# Shaping a nanobody against a glutathione S-transferase

The target is a glutathione S-transferase from Catellatospora methionotrophica, possibly a single domain of that protein. The site centres on a short helical stretch, flanked by loops and several arginines. The binder is a 122-residue nanobody, numbered sequentially rather than by an antibody scheme. All structures and binding effects here are computational predictions, with nothing measured in a laboratory.

Target sequence: MLIYKILLPSEWAALEQAGQFDGSPFDHASGFVHLSSRDQVAATALRVFGGEPELVVVAVDPRAVTETLRWEESRDRGVFPHVYGPLLRSAVVAVYRVAGAAAVDEALPR

Starting nanobody: QVQLVESGGGSVQAGGSLRLSCAASGSISSFKVFGWYRQAPGKQRELVAAIHTDGSTGYADFVKGRFTISRDNAKNTVYLQMNSLKPEDTAVYYCKAVKILNPRTFKREDYWGQGTQVTVSS

This is the structural model for those sequences.
Amino acid sequence: MLIYKILLPSEWAALEQAGQFDGSPFDHASGFVHLSSRDQVAATALRVFGGEPELVVVAVDPRAVTETLRWEESRDRGVFPHVYGPLLRSAVVAVYRVAGAAAVDEALPR
Amino acid sequence: QVQLVESGGGSVQAGGSLRLSCAASGSISSFKVFGWYRQAPGKQRELVAAIHTDGSTGYADFVKGRFTISRDNAKNTVYLQMNSLKPEDTAVYYCKAVKILNPRTFKREDYWGQGTQVTVSS
């Protein structure tokens, strides 16, 4: 069961260059990287990234982040995966370039 | 140590606007990110908006385009422009600065202001 991070194209480029993703401004302020389950990612994209013309959705094996992963309640929207540390490039198992938030659900495997 | 002082809070009717300021005693360029949080009575403190040293921003989904975070490095100040205010926005708003000590371990120092009250009446 994979977990997903929605990135801006510039964030993906920085992750590739640095070998890790340290978090968006929102992640840094929160103290953890916000991820989504497969069932959550499309709704999250629409809710948070609705205005973006392109997104990069990365799939992460939760076993690669076992020590920092916590499933925590978020504003009565259910339990979401939060990673209390950076996402290493090696933890990313798939990368999907998506033409906007509305295309996320179709672009990802079931 | 940097000190953060919020101002600009007050009472406003629904639909109104307020601009919050967070003045830092030192250079704001030395922090990775600034954030605005809010805490309503009986609720957990929640992140509202964040701005990175490179100018990129992030917002909680309940903001829905109503608020804008910005920074002025020359004035060492971070702002939260709050438009189309609703009674549910009533809370104490806190400024937070984050200094990353070790990016590999996510070790960090957080600095908080004392808060400014925002009250939105219907």
């Amino acid at each position: 069961m994979l977990i997903y991070k929605i990135l801006l194209p510039s964030e993906w480029a920085a992750l590739e260059q640095a070998g890790q993703f340290d978090g968006s401004p929102f992640d840094h302020a929160s103290g953890f990287v916000h991820l989504s389950s497969r069932d959550q990612v499309a709704a999250t994209a629409l809710r948070v990234f609705g205005g973006e013309p392109e997104l990069v959705v990365v799939a992460v094996d939760p076993r690669a982040v076992t020590e920092t992963l916590r499933w925590e309640e978020s504003r009565d929207r259910g339990v979401f995966p939060h990673v209390y540390g950076p996402l290493l490039r090696s933890a990313v198992v798939a990368v999907y370039r998506v033409a906007g938030a509305a295309a996320v659900d179709e672009a990802l495997p079931r | 140590q940097v000190q953060l002082v919020e101002s600009g809070g007050g009472s406003v009717q629904a639909g109104g606007s307020l601009r919050l300021s967070c003045a830092a005693s030192g250079s704001i360029s030395s922090f990775k990110v600034f954030g605005w949080y809010r805490q309503a009575p009986g609720k957990q403190r929640e992140l509202v908006a964040a701005i990175h040293t490179d100018g990129s921003t992030g917002y909680a989904d309940f903001v829905k385009g109503r608020f804008t975070i910005s920074r002025d490095n020359a004035k060492n100040t971070v702002y939260l422009q709050m438009n189309s205010l609703k009674p549910e926005d009533t809370a104490v708003y806190y400024c937070k600065a984050v200094k990353i000590l070790n990016p590999r371990t996510f070790k960090r120092e957080d600095y908080w202001g004392q808060g400014t009250q925002v009250t939105v009446s219907s």

The helical stretch presents target residues P25, F26, H28, A29 and S30. The starting nanobody covers it with K32 and V33 from CDR1, A50 and H52 from CDR2, and L47 and A60 from the framework. Its Y37, K96 and R108 hydrogen-bond to the backbone there, while E46 and D61 pair with target arginines. In CDR3, F106 rests on target G31, Y84 and G85.

Each design is built from the best one so far, called the template, and compared with it.

## CDR1 and CDR2 over the helix

Judged against the starting nanobody, V33→L, G58→K and Y59→R together confer diminished predicted binding. Binder V33 sits against target H28 and A29, while G58 and Y59 only graze the region around F26. The variant has no reliable pose. Extra bulk or positive charge may be responsible, but the three replacements cannot be separated.

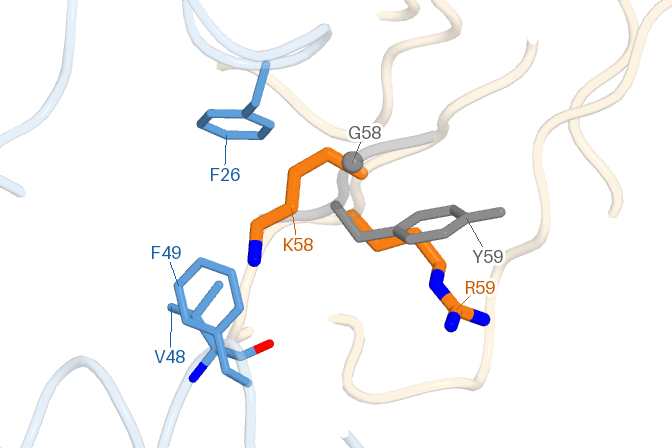
G58→K and Y59→R, laid onto the earlier pose near target F26, V48 and F49, with old side chains gray, new ones orange and target residues blue. Dashes in these pictures mark polar contacts in a single prediction; the description keeps to bonds found in a majority of the models.

## CDR3 and the target's loops

The modelled interface after F106→L is plausibly much more stable. Phenylalanine lies against target G31, Y84 and G85, whereas leucine keeps G85 and otherwise meets D22 and P86. A smaller, more flexible hydrophobic side chain seems to settle between these loops better than a rigid ring. This design becomes the template.

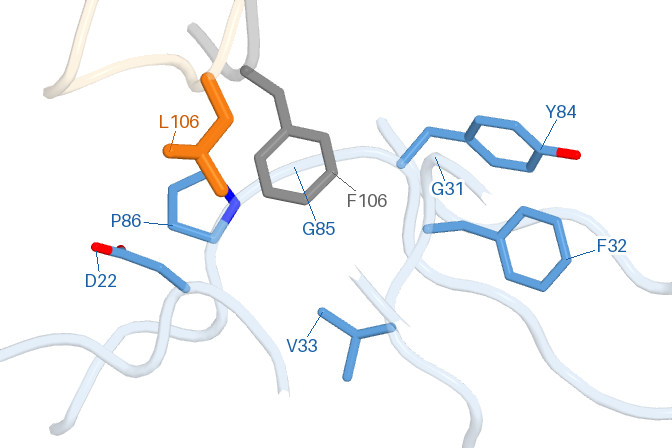
F106→L beside target D22, G31, Y84, G85 and P86.

Here's the takeaway for V98→T, I100→V and L106→F, all in CDR3: predicted binding deteriorates sharply. Binder V98 and I100 only brush target H28, with V98 also near A29, and the variant cannot be placed with confidence. Undoing the leucine gain probably contributes, though the other replacements may too.

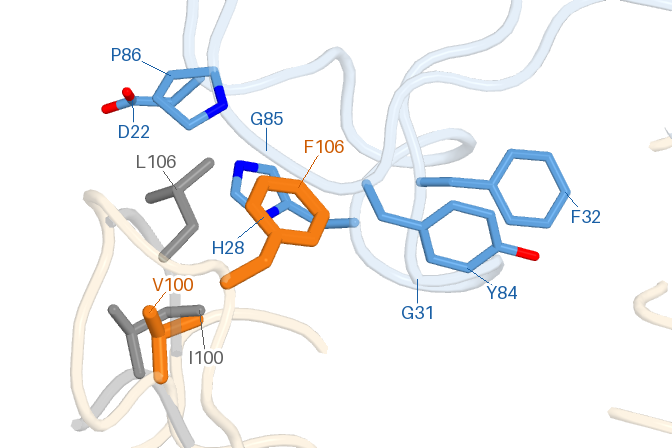
L106→F and I100→V near target D22, H28, G85 and P86.

The design with K32→N, S56→F and L106→V behaves as a severely compromised binder in the prediction. It alters binder K32, which leans on target H28, and L106, which lies against D22, G85 and P86, while adding a ring near P25. No dependable pose emerges. Shorter side chains could weaken both established contacts, but no single replacement can be blamed.

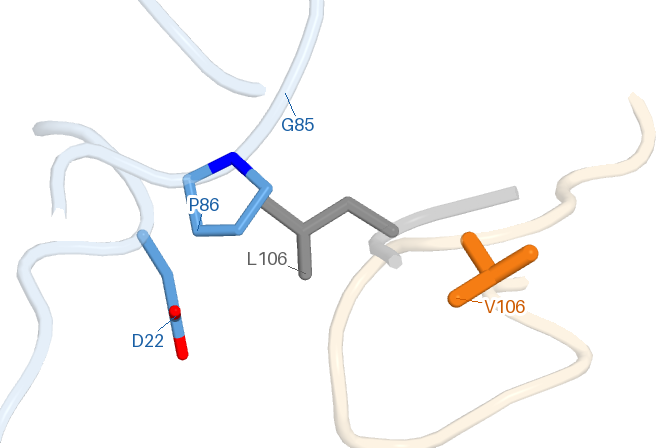
L106→V, laid onto the earlier pose beside target D22, G85 and P86.

Against the template, V33→L, G58→R and P103→A confer greatly diminished predicted binding. Binder V33 now nestles against target P25, H28 and A29, and the backbone of P103 hydrogen-bonds to Q20. The variant's placement is uncertain. Crowding at the helix and a looser CDR3 are both possible causes.

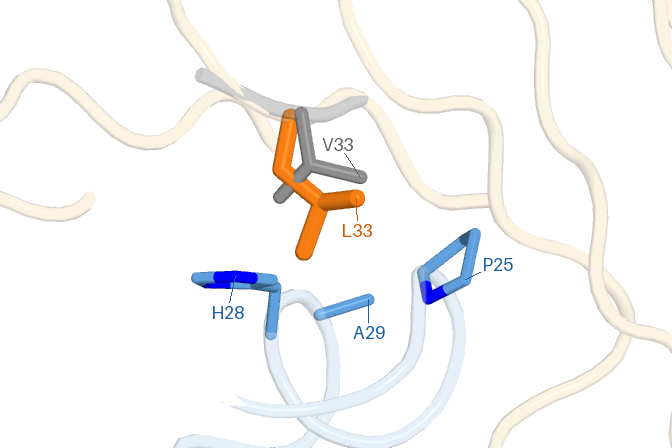
V33→L, laid onto the earlier pose against target P25, H28 and A29.

## The arginines of CDR3

After R104→G, the modelled interface is plausibly far less stable. The arginine only skims target Q20 and P86, and glycine still skims P86, so the contacts do not explain a loss this large. Glycine may make the loop too flexible to hold its binding shape.

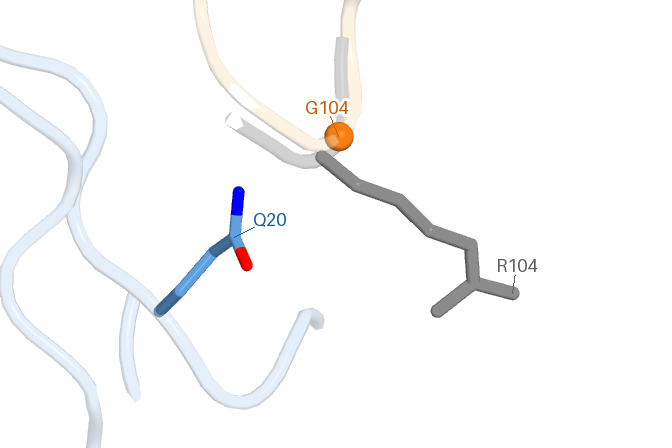
R104→G near target Q20.

For R108→L, the takeaway is that predicted binding deteriorates badly. Binder R108 hydrogen-bonds to the backbone of target H28 and rests on G31. Leucine's side chain cannot donate a hydrogen bond, and the variant finds no convincing pose. This spot appears to need arginine's long, polar reach.

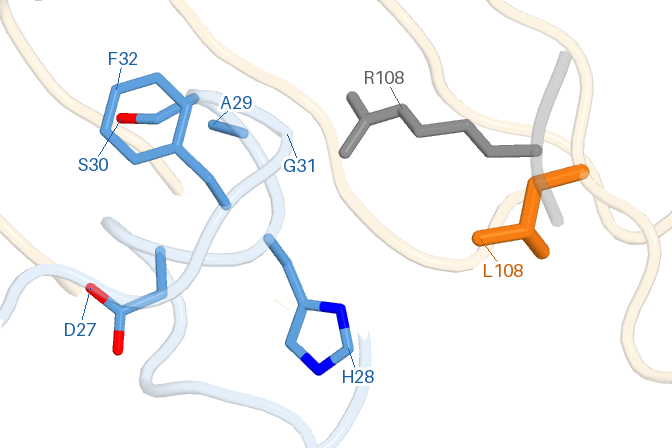
R108→L, laid onto the earlier pose beside target H28, A29, S30 and G31.

## Beside target F26 and D22

Variant G58→L is predicted to behave as a much poorer binder. The binder's glycine sits at the fringe of target P25 and F26, where leucine might seem a natural hydrophobic partner, yet no trustworthy pose results. There may be too little room, or CDR2 may depend on glycine's backbone freedom. Either would fit the earlier combined designs with lysine or arginine here.

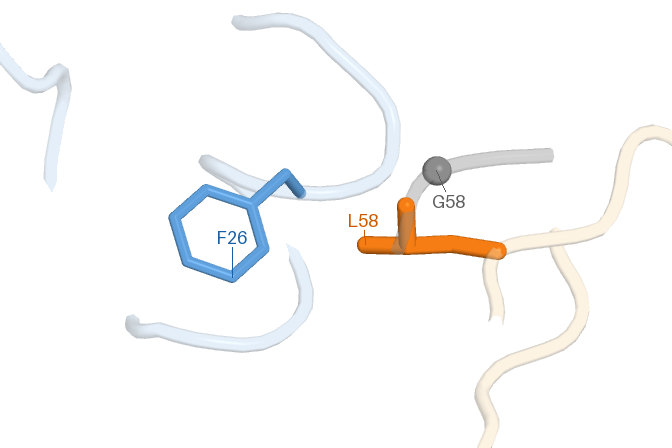
G58→L near target F26.

Compared with the template, L106→D confers far weaker predicted binding. Leucine's contacts with target D22, G85 and P86 give way to an unresolved pose. Aspartate offers little hydrophobic surface and would put a negative charge beside D22, two likely reasons for the loss.

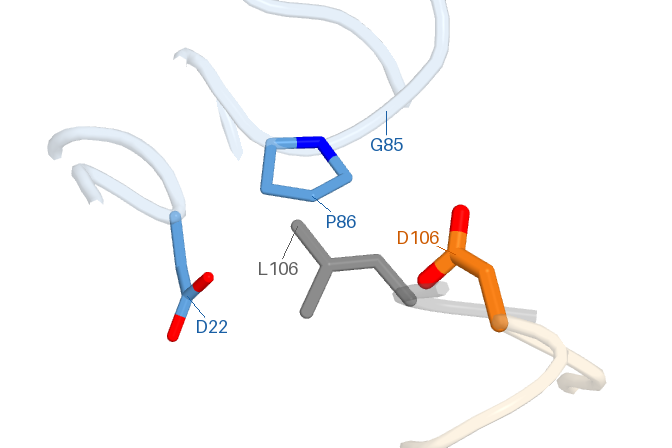
L106→D beside target D22, G85 and P86.

With Y59→H, the modelled interface is plausibly as stable as before. Both rings make only glancing contact with target F26, so little seems to be at stake. The template keeps its tyrosine.

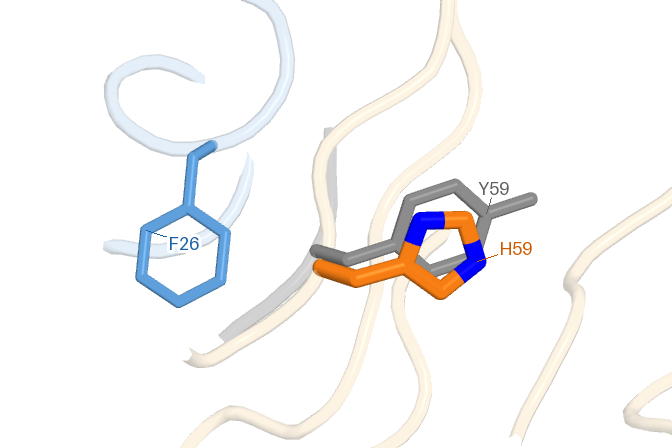
Y59→H near target F26.

The takeaway for T57→V, G58→Q and L106→A is that predicted binding falls steeply. Binder position 57 remains marginal to target P25. Q58 packs against P25 and F26 and hydrogen-bonds to S24 and the F26 backbone, but A106 has no steady contact.

The pose also shifts, separating binder V33 from target A29, H52 from P25, and F62 from R75. Whichever replacement drives that movement, new hydrogen bonds in one place can accompany a poorer interface overall.

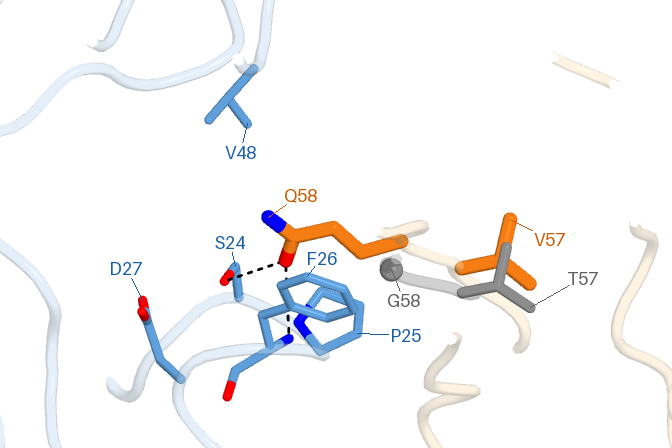
G58→Q and T57→V near target S24, P25 and F26.

## Around target P25 and P86

Variant S56→R behaves as a greatly improved binder in the prediction. Serine hardly reaches target P25, while arginine lays its long side chain against that proline and forms a salt bridge with E11. Added packing and a complementary charge probably both help. R56 joins L106 in the template.

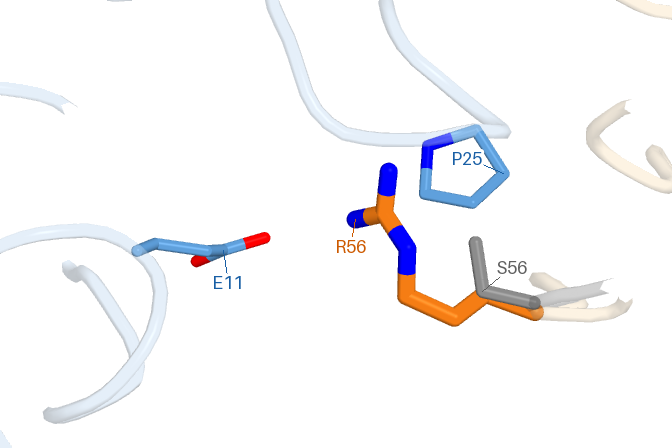
S56→R with target E11 and P25.

Judged against this template, G58→A, I100→L and T105→R confer much weaker predicted binding. The original residues touch the target only lightly: G58 at P25 and F26, I100 at H28, and T105 at P86. The variant has no well-defined pose. Losing G58 is again a suspect, although the CDR3 replacements could also be responsible.

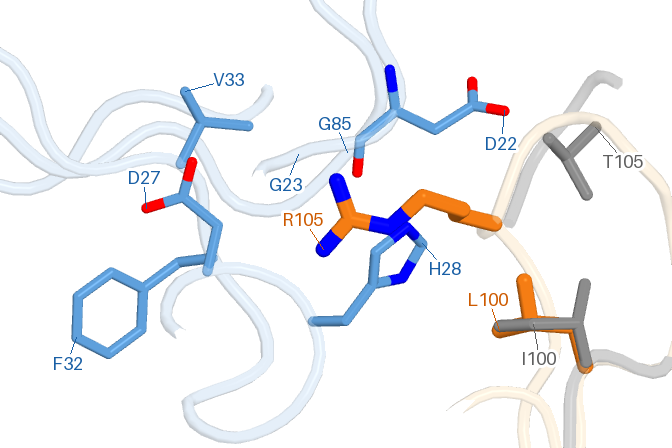
T105→R and I100→L, laid onto the earlier pose near target D22, H28 and G85.

The interface after T57→V alone is predicted to be about as stable as before. Threonine and valine are similar in shape, and each just brushes target P25. Binder V33 loses its contact with P25 at no evident cost. T57 stays, and the result suggests that the earlier loss involving T57→V came from G58→Q, L106→A or their combination.

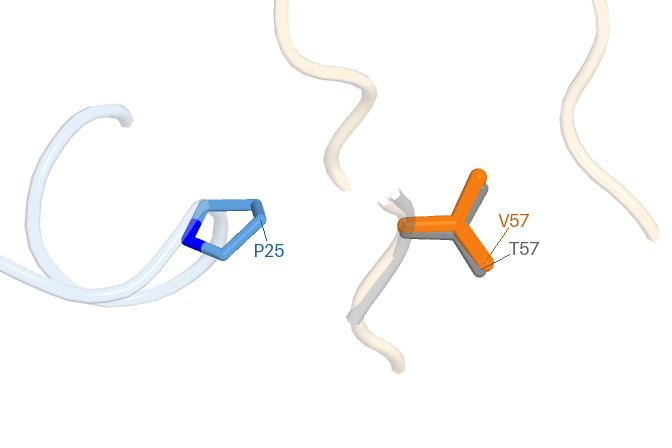
T57→V near target P25.

Here's the takeaway for L106→H: predicted binding deteriorates. In this template, leucine rests on target D22 and P86. Histidine keeps both, adds G85 and hydrogen-bonds to D22. Elsewhere, however, the binder loses the R56 salt bridge to E11, the P103 backbone bond to Q20 and the V33 contact with P25. Like phenylalanine, this ring may fit less comfortably than leucine, here at the expense of distant contacts.

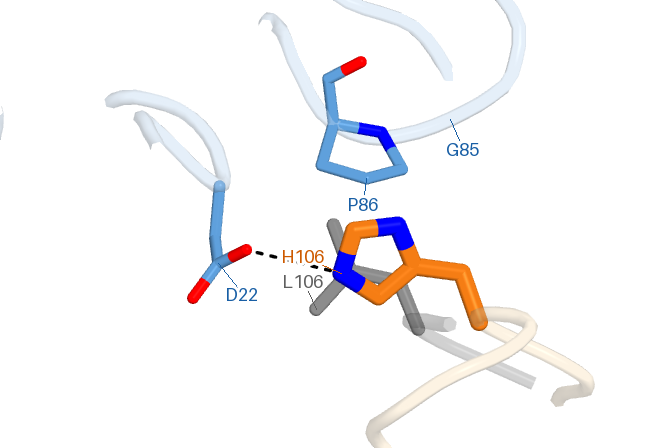
L106→H beside target D22, G85 and P86.

## The helix face and its edges

The design carrying F31→L, H52→A and D110→S behaves as an improved binder in the prediction. Binder positions 31 and 110 make no steady target contact before or after, and alanine at 52 packs against target P25 as histidine does.

The notable difference is at binder R108, which trades its hydrogen bond to the H28 backbone for bonds to the H28 side chain and the backbones of D22 and G31. The replacements may let CDR3 seat differently, though none can be credited alone. All three enter the template.

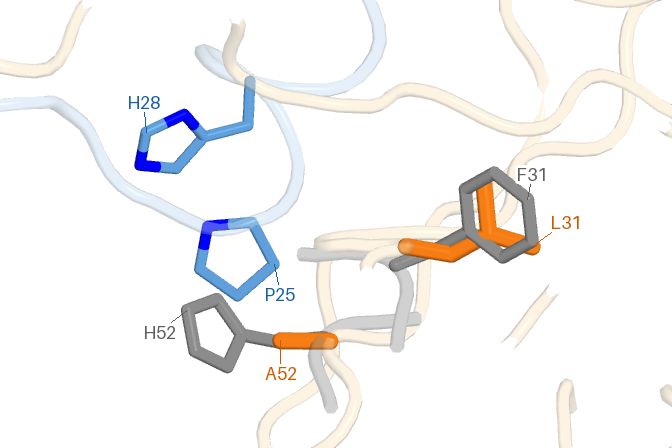
H52→A and F31→L near target P25 and H28.

Relative to the new template, Y59→K confers essentially no change in predicted binding. Lysine, like tyrosine, only grazes target F26. Binder K64 loses a hydrogen bond to the backbone of target V48, apparently with little consequence, and Y59 is retained.

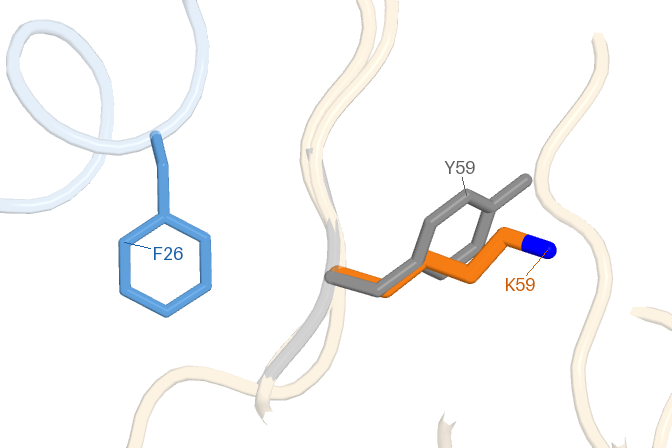
Y59→K near target F26.

After A50→V, V98→Y and P103→I, the modelled interface is plausibly far less stable. Binder A50 lies directly against target P25, V98 is close to H28 and A29, and P103 lightly touches Q20. The variant cannot be positioned reliably. Larger side chains may crowd the helix, and removing proline may reshape CDR3, but these effects are not separated.

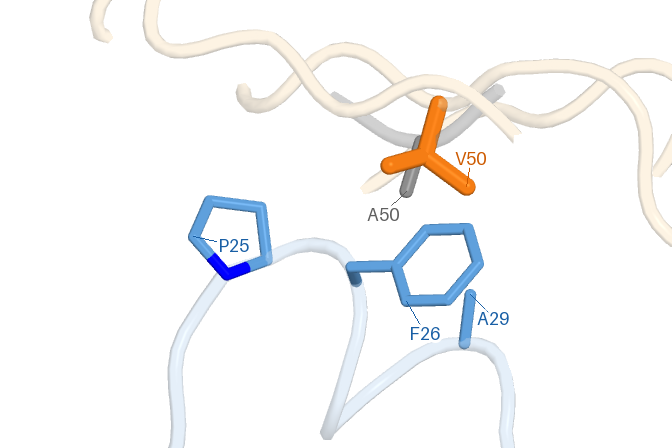
A50→V beside target P25, F26 and A29.

## What this target wants

The best design overall carries F31→L, H52→A, S56→R, F106→L and D110→S. It has a confidently modelled interface and is predicted to bind far better than the starting nanobody.

Its sequence: QVQLVESGGGSVQAGGSLRLSCAASGSISSLKVFGWYRQAPGKQRELVAAIATDGRTGYADFVKGRFTISRDNAKNTVYLQMNSLKPEDTAVYYCKAVKILNPRTLKRESYWGQGTQVTVSS

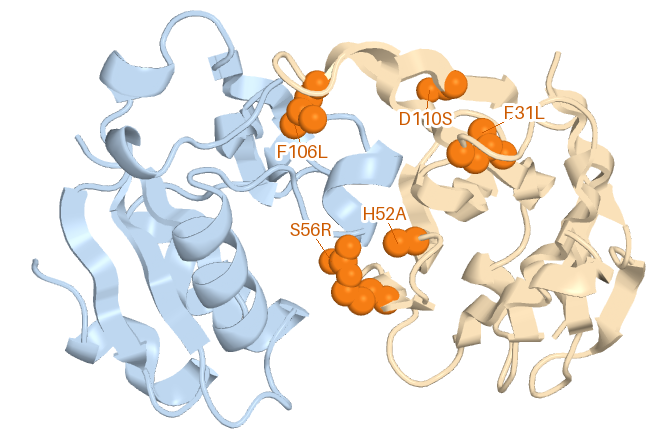
The whole final complex, with the target pale blue, the binder pale orange and side chains that differ from the start as orange spheres.

The predictions favor compact, mostly nonpolar cover for the target's helix. Binder V33, A50 and A52 surround P25, L47 and A60 meet F26, and K32 leans on H28. At binder position 56 they favor arginine. Its packing against P25 persists in the best design, although its salt bridge to E11 does not.

In CDR3, the predictions favor leucine at 106, against target D22, G85 and P86, over phenylalanine, histidine or aspartate. They also favor keeping R108, with its hydrogen bonds to D22, H28 and G31, and R104, whose role is less clear.

Binder Y37, K64 and K96 bond to the target's backbone, while E46 pairs with target R75, and D61 with R47 and R77. None of these binder residues is varied, so their importance is inferred from the modelled contacts alone.

Binder positions 57 and 59 tolerate the single replacements tried. The predictions argue against replacing G58, since every design that does so fares worse, though only leucine is tested alone. Above all, they advise against rings or negative charge at 106, and against assuming that a lightly contacting residue is free to change.